# Designing a minibinder against nucleoid-associated protein ENF81_10970

The target is nucleoid-associated protein ENF81_10970 from Thermotogae.

Target sequence: MAKKFRGLGGRNFSSKNINKLLKEAQKMQEEFKQKMEELEEKLENLEIEKSVGGGAVVIKMNGHYKVKEIKIDPDLLKEDPEMINDLLIAAFNDAVEEAKRIHDEEVKKINPSIDGEGLGLPDII

Starting binder: SEVLLSAARVRFGLAFADRLYRALMRHVERAAAEGEDAGVTARYRRLVEDYHRNFTREILARERP

Structure prediction before any mutation:
Amino acid sequence: MAKKFRGLGGRNFSSKNINKLLKEAQKMQEEFKQKMEELEEKLENLEIEKSVGGGAVVIKMNGHYKVKEIKIDPDLLKEDPEMINDLLIAAFNDAVEEAKRIHDEEVKKINPSIDGEGLGLPDII
Amino acid sequence: SEVLLSAARVRFGLAFADRLYRALMRHVERAAAEGEDAGVTARYRRLVEDYHRNFTREILARERP
Repeated sequence: MAKKFRGLGGRNFSSKNINKLLKEAQKMQEEFKQKMEELEEKLENLEIEKSVGGGAVVIKMNGHYKVKEIKIDPDLLKEDPEMINDLLIAAFNDAVEEAKRIHDEEVKKINPSIDGEGLGLPDII
Repeated sequence: SEVLLSAARVRFGLAFADRLYRALMRHVERAAAEGEDAGVTARYRRLVEDYHRNFTREILARERP
């Protein structure tokens, strides 16, 4: 039987402690999955609105890049199609860039809840 | 499209899974270096590998097909 010290700091790791570490790792995995699910729902419900041409073109998009609405001023519809196309390109590109920015910021907020102790795994040696 | 968001989610998840794998394996290898029974240590290496494989597979499969 291998001798294990009890009650001394810096004890060697034992098989009982690996099961505890695996359970703690599983909890962290579930927290991460939950945070990712919350992010997905937040992005789905996000509303990004971009207005270009002084309001002549307005688009709405969510954080998943789904276009929800396009409004074009009726007076613009009397102009040539190339002008309309240019305004639409500008509005979509602006909306996509904002969606990317918001996604990056939200992902940065999803740190696993490792409150300063790394993974928080106990040193049970 | 959903593809772009899925790729970022997968990359972030795989980085987390890698950090977790490294931390768990570090504990197992420390125990081996300090004299833990080789059979026990080998069993726990397999458990950590299986856990990592399953978690990675879950991340790659997407939670929303």

All structures here are computed models, and all binding outcomes are predictions drawn from them rather than measurements.

## 1. Binder positions 5 and 44

This variant has serine in place of Leu5 and threonine in place of Tyr44. Leu5, in a loop, rests against the target's His64 and Tyr65. Tyr44, in helix 2, lies against the target's Ser15 and Ile18 and hydrogen-bonds to the Ser15 backbone.

With both replacements, the modeled complex seems about as tightly bound, and the starting design stays. Ser5 only grazes the target, while Thr44 still meets Ile18. The lost contacts appear dispensable, though a new one between binder Glu36 and target Ser14 may compensate.

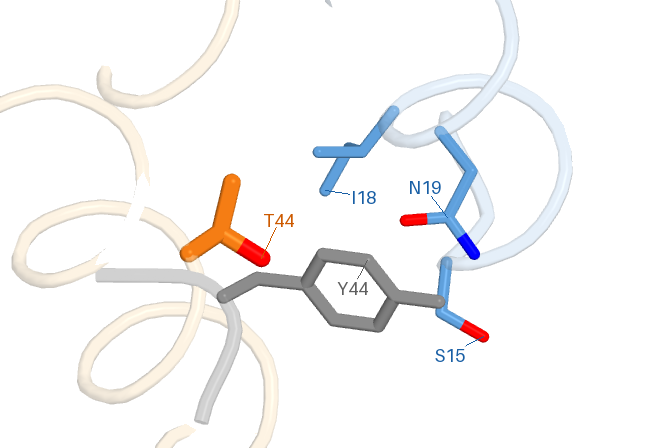
Threonine (orange) in place of Tyr44 (gray), with the target's Ser15, Ile18 and Asn19 (blue). These views use one predicted model apiece and draw its polar contacts as dashes; the text goes by what most predictions agree on, which may be fewer bonds.

## 2. Binder position 20

Valine goes in place of Leu20, which packs from helix 1 against the target's Ala25 and Leu119.

Predicted affinity holds roughly steady, and the variant is set aside. The shorter valine only brushes those residues and the target's Leu121, so close packing here seems to matter little.

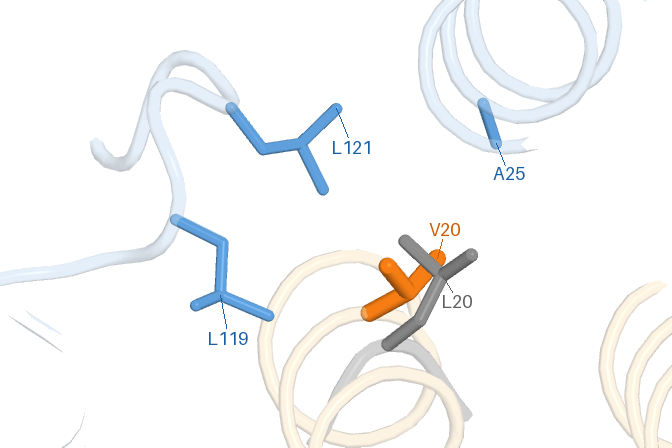
Valine in place of Leu20, near the target's Ala25, Leu119 and Leu121.

## 3. Binder positions 28 and 47

Here threonine stands in place of Val28, which contacts the target's Ile18, and tryptophan in place of Leu47, which just reaches the target's Leu22.

Computationally, this binder compares unfavorably with the best design so far and is dropped. It cannot be placed reliably on the target. A hydroxyl beside hydrophobic Ile18 or crowding by the large indole could be responsible.

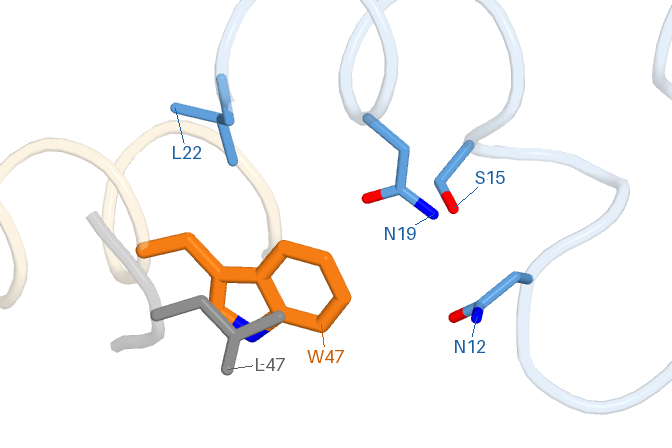
Tryptophan in place of Leu47, with the target's Asn12, Ser15, Asn19 and Leu22.

## 4. Binder position 12

Tryptophan goes in place of Phe12, a helix 1 residue resting on the target's Val107.

This form is predicted to perform on a par with the best design so far and is not kept. Trp12 retains Val107 and reaches the target's Ile114 and Asp115. There seems to be room for a larger ring but little reward for it.

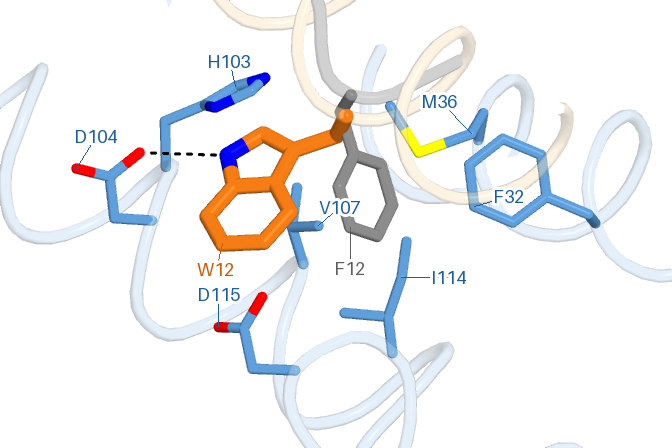
Tryptophan in place of Phe12, with target residues including Val107, Ile114 and Asp115.

## 5. Binder positions 16, 19 and 30

Helix 1 receives threonine in place of Phe16, histidine in place of Arg19 and lysine in place of Arg30. Phe16 sits against the target's Met28, Phe32 and Pro112. Arg19 skims the target's Pro112, Ile114 and Leu119, and Arg30 has no lasting contact.

The prediction classes this variant as affinity-reducing, and it is discarded. No dependable bound arrangement emerges. Removing an aromatic ring from a hydrophobic patch is a plausible cause, but the three effects cannot be separated.

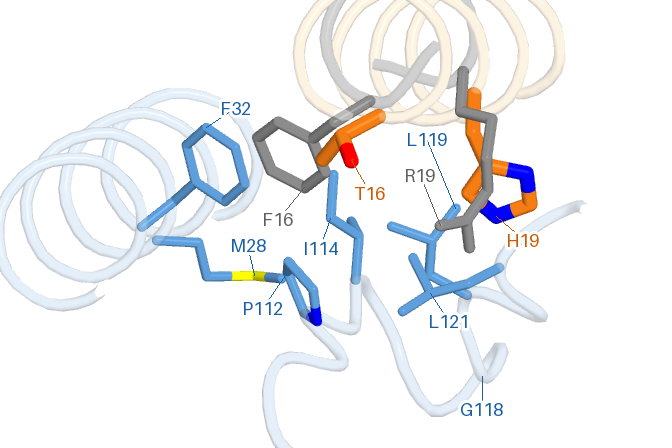
Threonine in place of Phe16 and histidine in place of Arg19, near the target's Met28, Phe32, Pro112, Ile114 and Leu119.

## 6. Binder position 55

Lysine goes in place of Phe55, which lies in helix 2 against the target's Gln29.

The variant is expected to lose affinity and is not kept. Its position on the target is uncertain, so no contacts explain the loss. A positive charge may be unwelcome here, perhaps because the target's Lys33 lies one helical turn from Gln29.

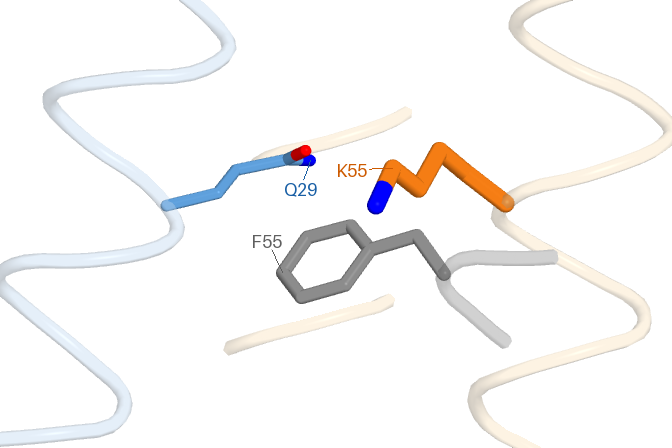
Lysine in place of Phe55, beside the target's Gln29.

## 7. Binder position 34

Glycine goes in place of Glu34, a helix 1 residue with no stable target contact.

With glycine, the modeled complex seems just about as tightly bound, and the starting design remains. Gly34 merely grazes the target's Arg6, consistent with a peripheral position.

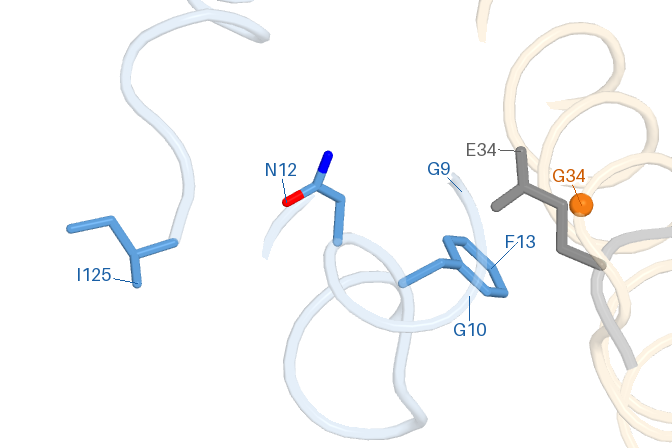
Glycine in place of Glu34, with the target's Gly9, Gly10, Asn12, Phe13 and Ile125.

## 8. Binder positions 12, 55 and 63

This variant has leucine in place of Phe12, valine in place of Phe55 and aspartate in place of Glu63. The phenylalanines contact the target's Val107 and Gln29, respectively, while Glu63 has no regular partner.

Computed affinity is little changed, and the replacements are left behind. The binder shifts, bringing Leu12 against the target's Phe32, Met36 and Ile114. Val55 still meets Gln29, although binder Tyr51 loses its hydrogen bond to that residue. Neither aromatic ring appears essential.

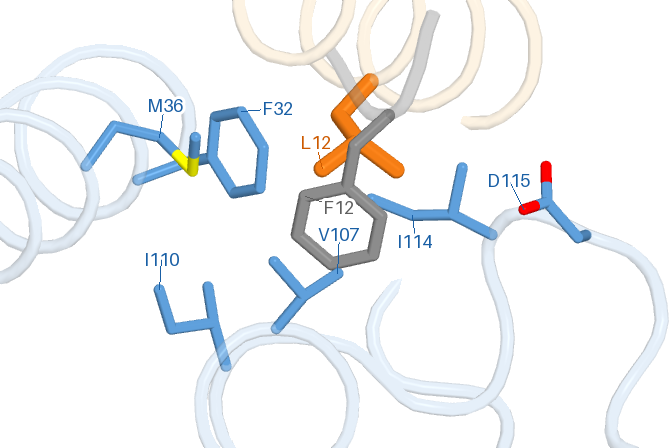
Leucine in place of Phe12, with target residues including Phe32, Met36, Val107 and Ile114.

## 9. Binder position 13

Serine goes in place of Gly13, which lies in helix 1 in faint contact with the target's Phe32.

Computationally, this binder compares far more favorably and becomes the best design so far. Ser13 itself only brushes the target's Phe32 and Met36, but the binder repositions. Its Val3 now packs against the target's Glu37, and its Ser6 and Arg9 hydrogen-bond to the target's Glu40 and His103, respectively. Its Leu5 leaves the target's His64.

The benefit is probably indirect: serine is less flexible than glycine and may steady the helix or adjust how it sits.

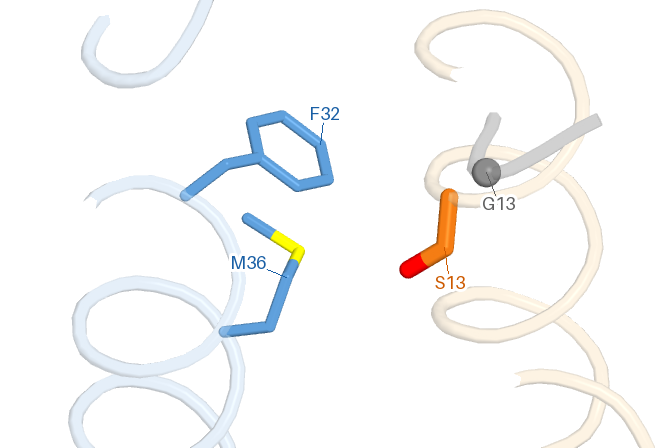
Serine in place of Gly13, near the target's Phe32 and Met36.

## 10. Binder positions 3, 16 and 24

The replacements are serine in place of Val3, histidine in place of Phe16 and tyrosine in place of Leu24. Val3 contacts the target's Glu37 and Glu40. Phe16 occupies the patch around the target's Met28 and Phe32, and Leu24 nestles among the target's Leu21, Leu22, Ala25 and Leu119.

This form is predicted to perform far worse than the best design so far and is dropped. The model finds no trustworthy placement. All three replacements add polarity where nonpolar side chains packed, so any could contribute.

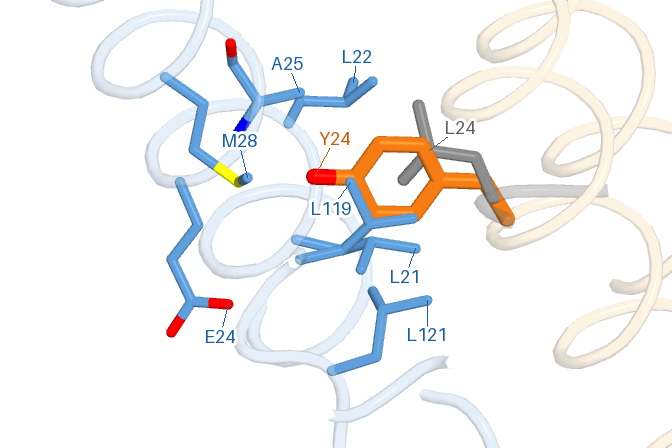
Tyrosine in place of Leu24, among target residues including Leu21, Leu22, Ala25 and Leu119.

## 11. Binder positions 9 and 44

Leucine goes in place of Arg9 and aspartate in place of Tyr44. Arg9 packs against the target's Leu39 and Glu40, forms a salt bridge with Glu40 and hydrogen-bonds to His103. Tyr44 contacts the target's Ser15 and Ile18 and hydrogen-bonds to the backbone of Ser14 and Ser15.

The pair is predicted to be affinity-enhancing and is carried forward. Leu9 packs against Leu39, Glu40 and His103, Asp44 keeps only Ile18, and binder Ser13 settles onto the target's Phe32. Hydrophobic packing at position 9 may be worth more than the salt bridge, though neither replacement is tested alone.

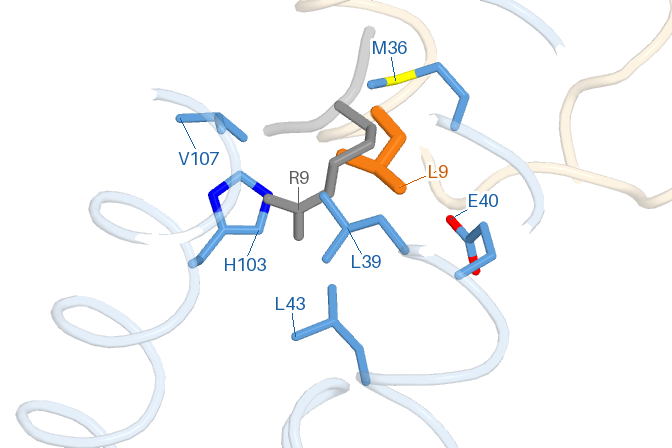
Leucine in place of Arg9, with target residues including Leu39, Glu40 and His103.

## 12. Binder position 12

Tyrosine goes in place of Phe12, which now contacts the target's Phe32, Met36, Val107 and Ile110.

The variant is expected to roughly keep the affinity of the best design so far and is not adopted. Tyr12 hydrogen-bonds to the Val107 backbone and trades Ile110 for the target's Asn111. The new bond may only repay the cost of taking the hydroxyl out of water.

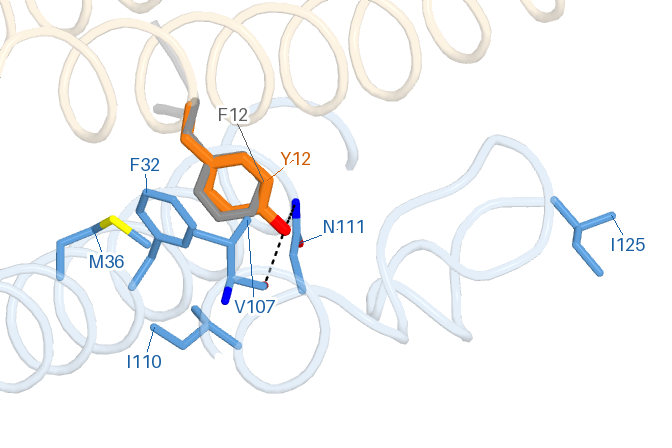
Tyrosine in place of Phe12, near the target's Phe32, Met36, Val107, Ile110 and Asn111.

## 13. Binder positions 12, 62 and 64

This variant has threonine in place of Phe12, glutamine in place of Arg62 and lysine in place of Arg64. Phe12 has the contacts just described. Arg62 leans on the target's Lys33 and forms a salt bridge with its Glu37, while Arg64 forms one with its Glu40.

The modeled complex seems more tightly bound, making this the best design so far. Thr12 retains Met36 and Val107, Gln62 hydrogen-bonds to Glu37, and Lys64 preserves the salt bridge. Binder Leu5 also gains contact with Glu37. Less bulk at position 12 or less positive charge beside Lys33 might help, but the credit belongs to the set.

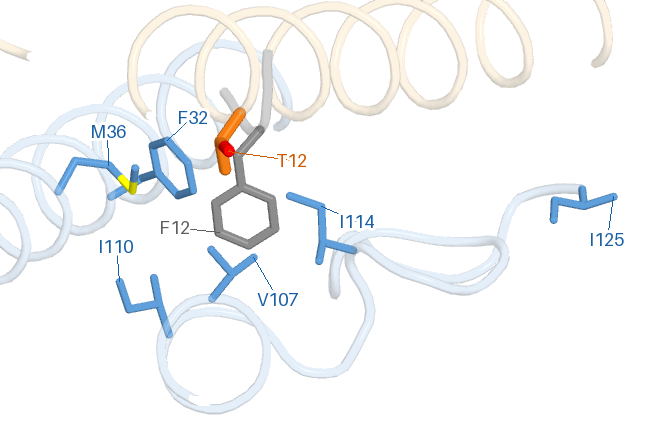
Threonine in place of Phe12, with target residues including Phe32, Met36 and Val107.

## 14. Binder position 6

Histidine goes in place of Ser6, a loop residue that hydrogen-bonds to the target's Glu40 through both backbone and side chain.

Predicted affinity declines sharply, so serine stays. His6 makes no stable contact, binder Val3 lets go of the target's Glu37 and Glu40, and binder Leu5 leaves the target's Met36. The small serine probably anchors this whole stretch in a way the bulkier ring cannot.

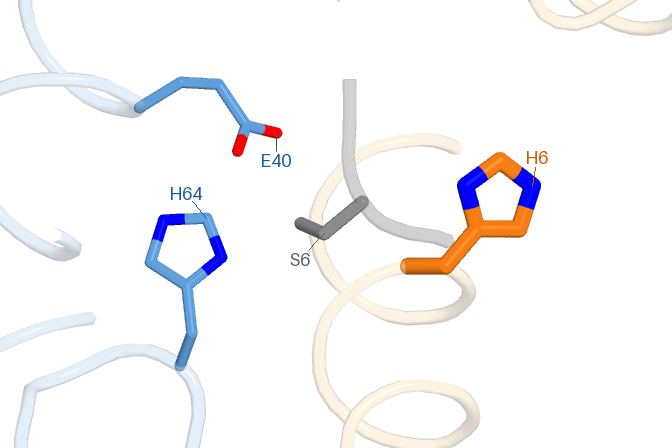
Histidine in place of Ser6, with the target's Glu40 and His64.

## 15. Binder positions 9 and 16

Tryptophan goes in place of Leu9, which sits among the target's Met36, Leu39, Glu40 and His103. Isoleucine goes in place of Phe16, which covers the target's Met28 and Phe32.

Computationally, this binder compares very unfavorably with the best design so far and is discarded. Trp9 keeps only Met36, Ile16 keeps only Phe32, and binder Ser6 loses its hydrogen bonds to Glu40. Tryptophan may be too large for its site, isoleucine too short, or both.

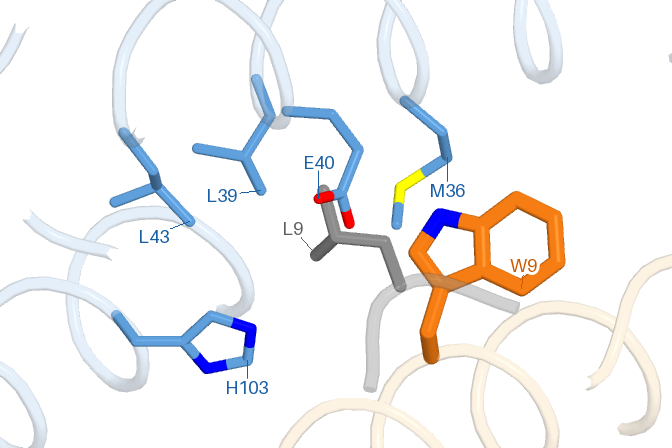
Tryptophan in place of Leu9, near the target's Met36, Leu39, Glu40, Leu43 and His103.

## 16. Binder positions 26 and 58

Serine goes in place of Arg26, which has no consistent target contact, and glutamine in place of Glu58, which hydrogen-bonds to the target's Gln29.

This form is predicted to perform about as well as the best design so far and is set aside. Gln58 maintains the hydrogen bond, suggesting that it needs no charge. Ser26 also stays clear of the target, and binder Tyr51 loses touch with the target's Gln26.

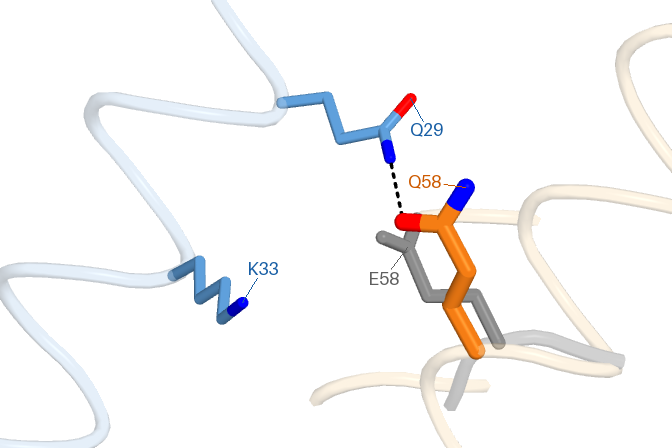
Glutamine in place of Glu58, with the target's Gln29 and Lys33.

## 17. Binder position 55

Glutamine goes in place of Phe55, which still rests against the target's Gln29.

The prediction classes this replacement as roughly affinity-neutral, and it is not kept. Gln55 packs against Gln29. Binder Tyr51 and Glu58 lose their hydrogen bonds to that residue, while binder Phe16 and Leu20 gain contact with it. Since valine is also tolerated and lysine is not, charge may matter more here than shape.

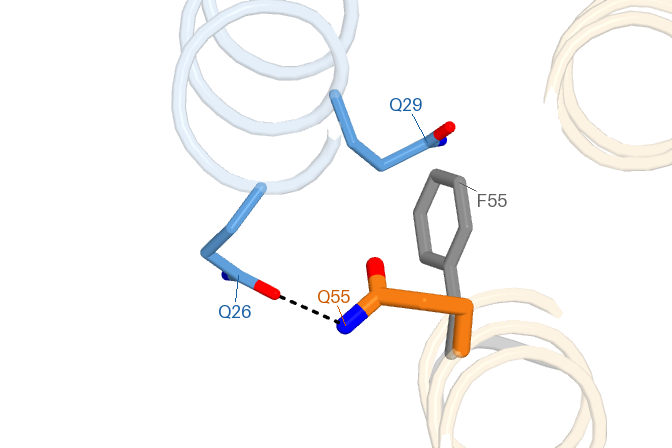
Glutamine in place of Phe55, beside the target's Gln26 and Gln29.

## What the predictions favor

The best design overall is variant 13, carrying Leu9, Thr12, Ser13, Asp44, Gln62 and Lys64. Its interface is modeled with confidence, and it is predicted to bind far better than the starting design.

Final binder: SEVLLSAALVRTSLAFADRLYRALMRHVERAAAEGEDAGVTARDRRLVEDYHRNFTREILAQEKP

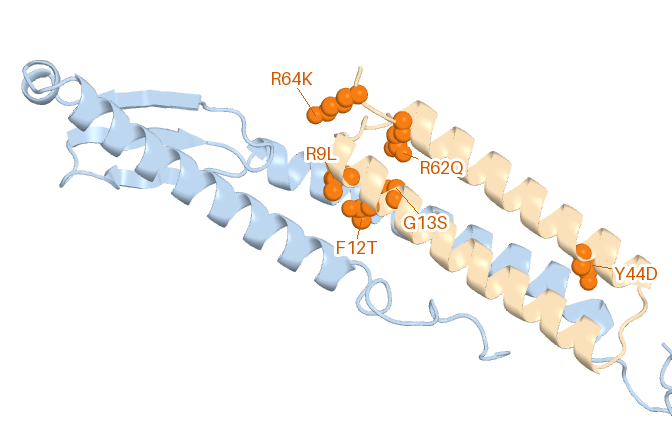
The whole final complex, with the target pale blue, the binder pale orange and the side chains that differ from the start as orange spheres.

The predictions favor a binder that lays nonpolar side chains along the target's helical surface from Ile18 to Leu39 and makes polar contacts with its Glu37 and Glu40. Binder Ser6 supplies a small hydrogen-bonding anchor at Glu40, joined by Lys64, while Gln62 meets Glu37. Serine rather than glycine at binder position 13 gives the clearest predicted gain from a single replacement.

The favored packing puts binder Leu9 between the target's Met36, Leu39 and His103, and binder Phe16 on the target's Met28 and Phe32. Binder Leu24 and Val28 cover the target's Leu21, Leu22 and Ile18. These preferences are less certain because they come from combined replacements. Binder Tyr51, never replaced, spans the target's Leu22 to Gln29.

Binder positions 12 and 44 accept varied sizes, and position 55 accepts the uncharged residues tried. The predictions argue against histidine at position 6 and lysine at 55 and, more tentatively, against tryptophan at 9 or 47, giving up Phe16, and adding polarity at 3, 24 or 28.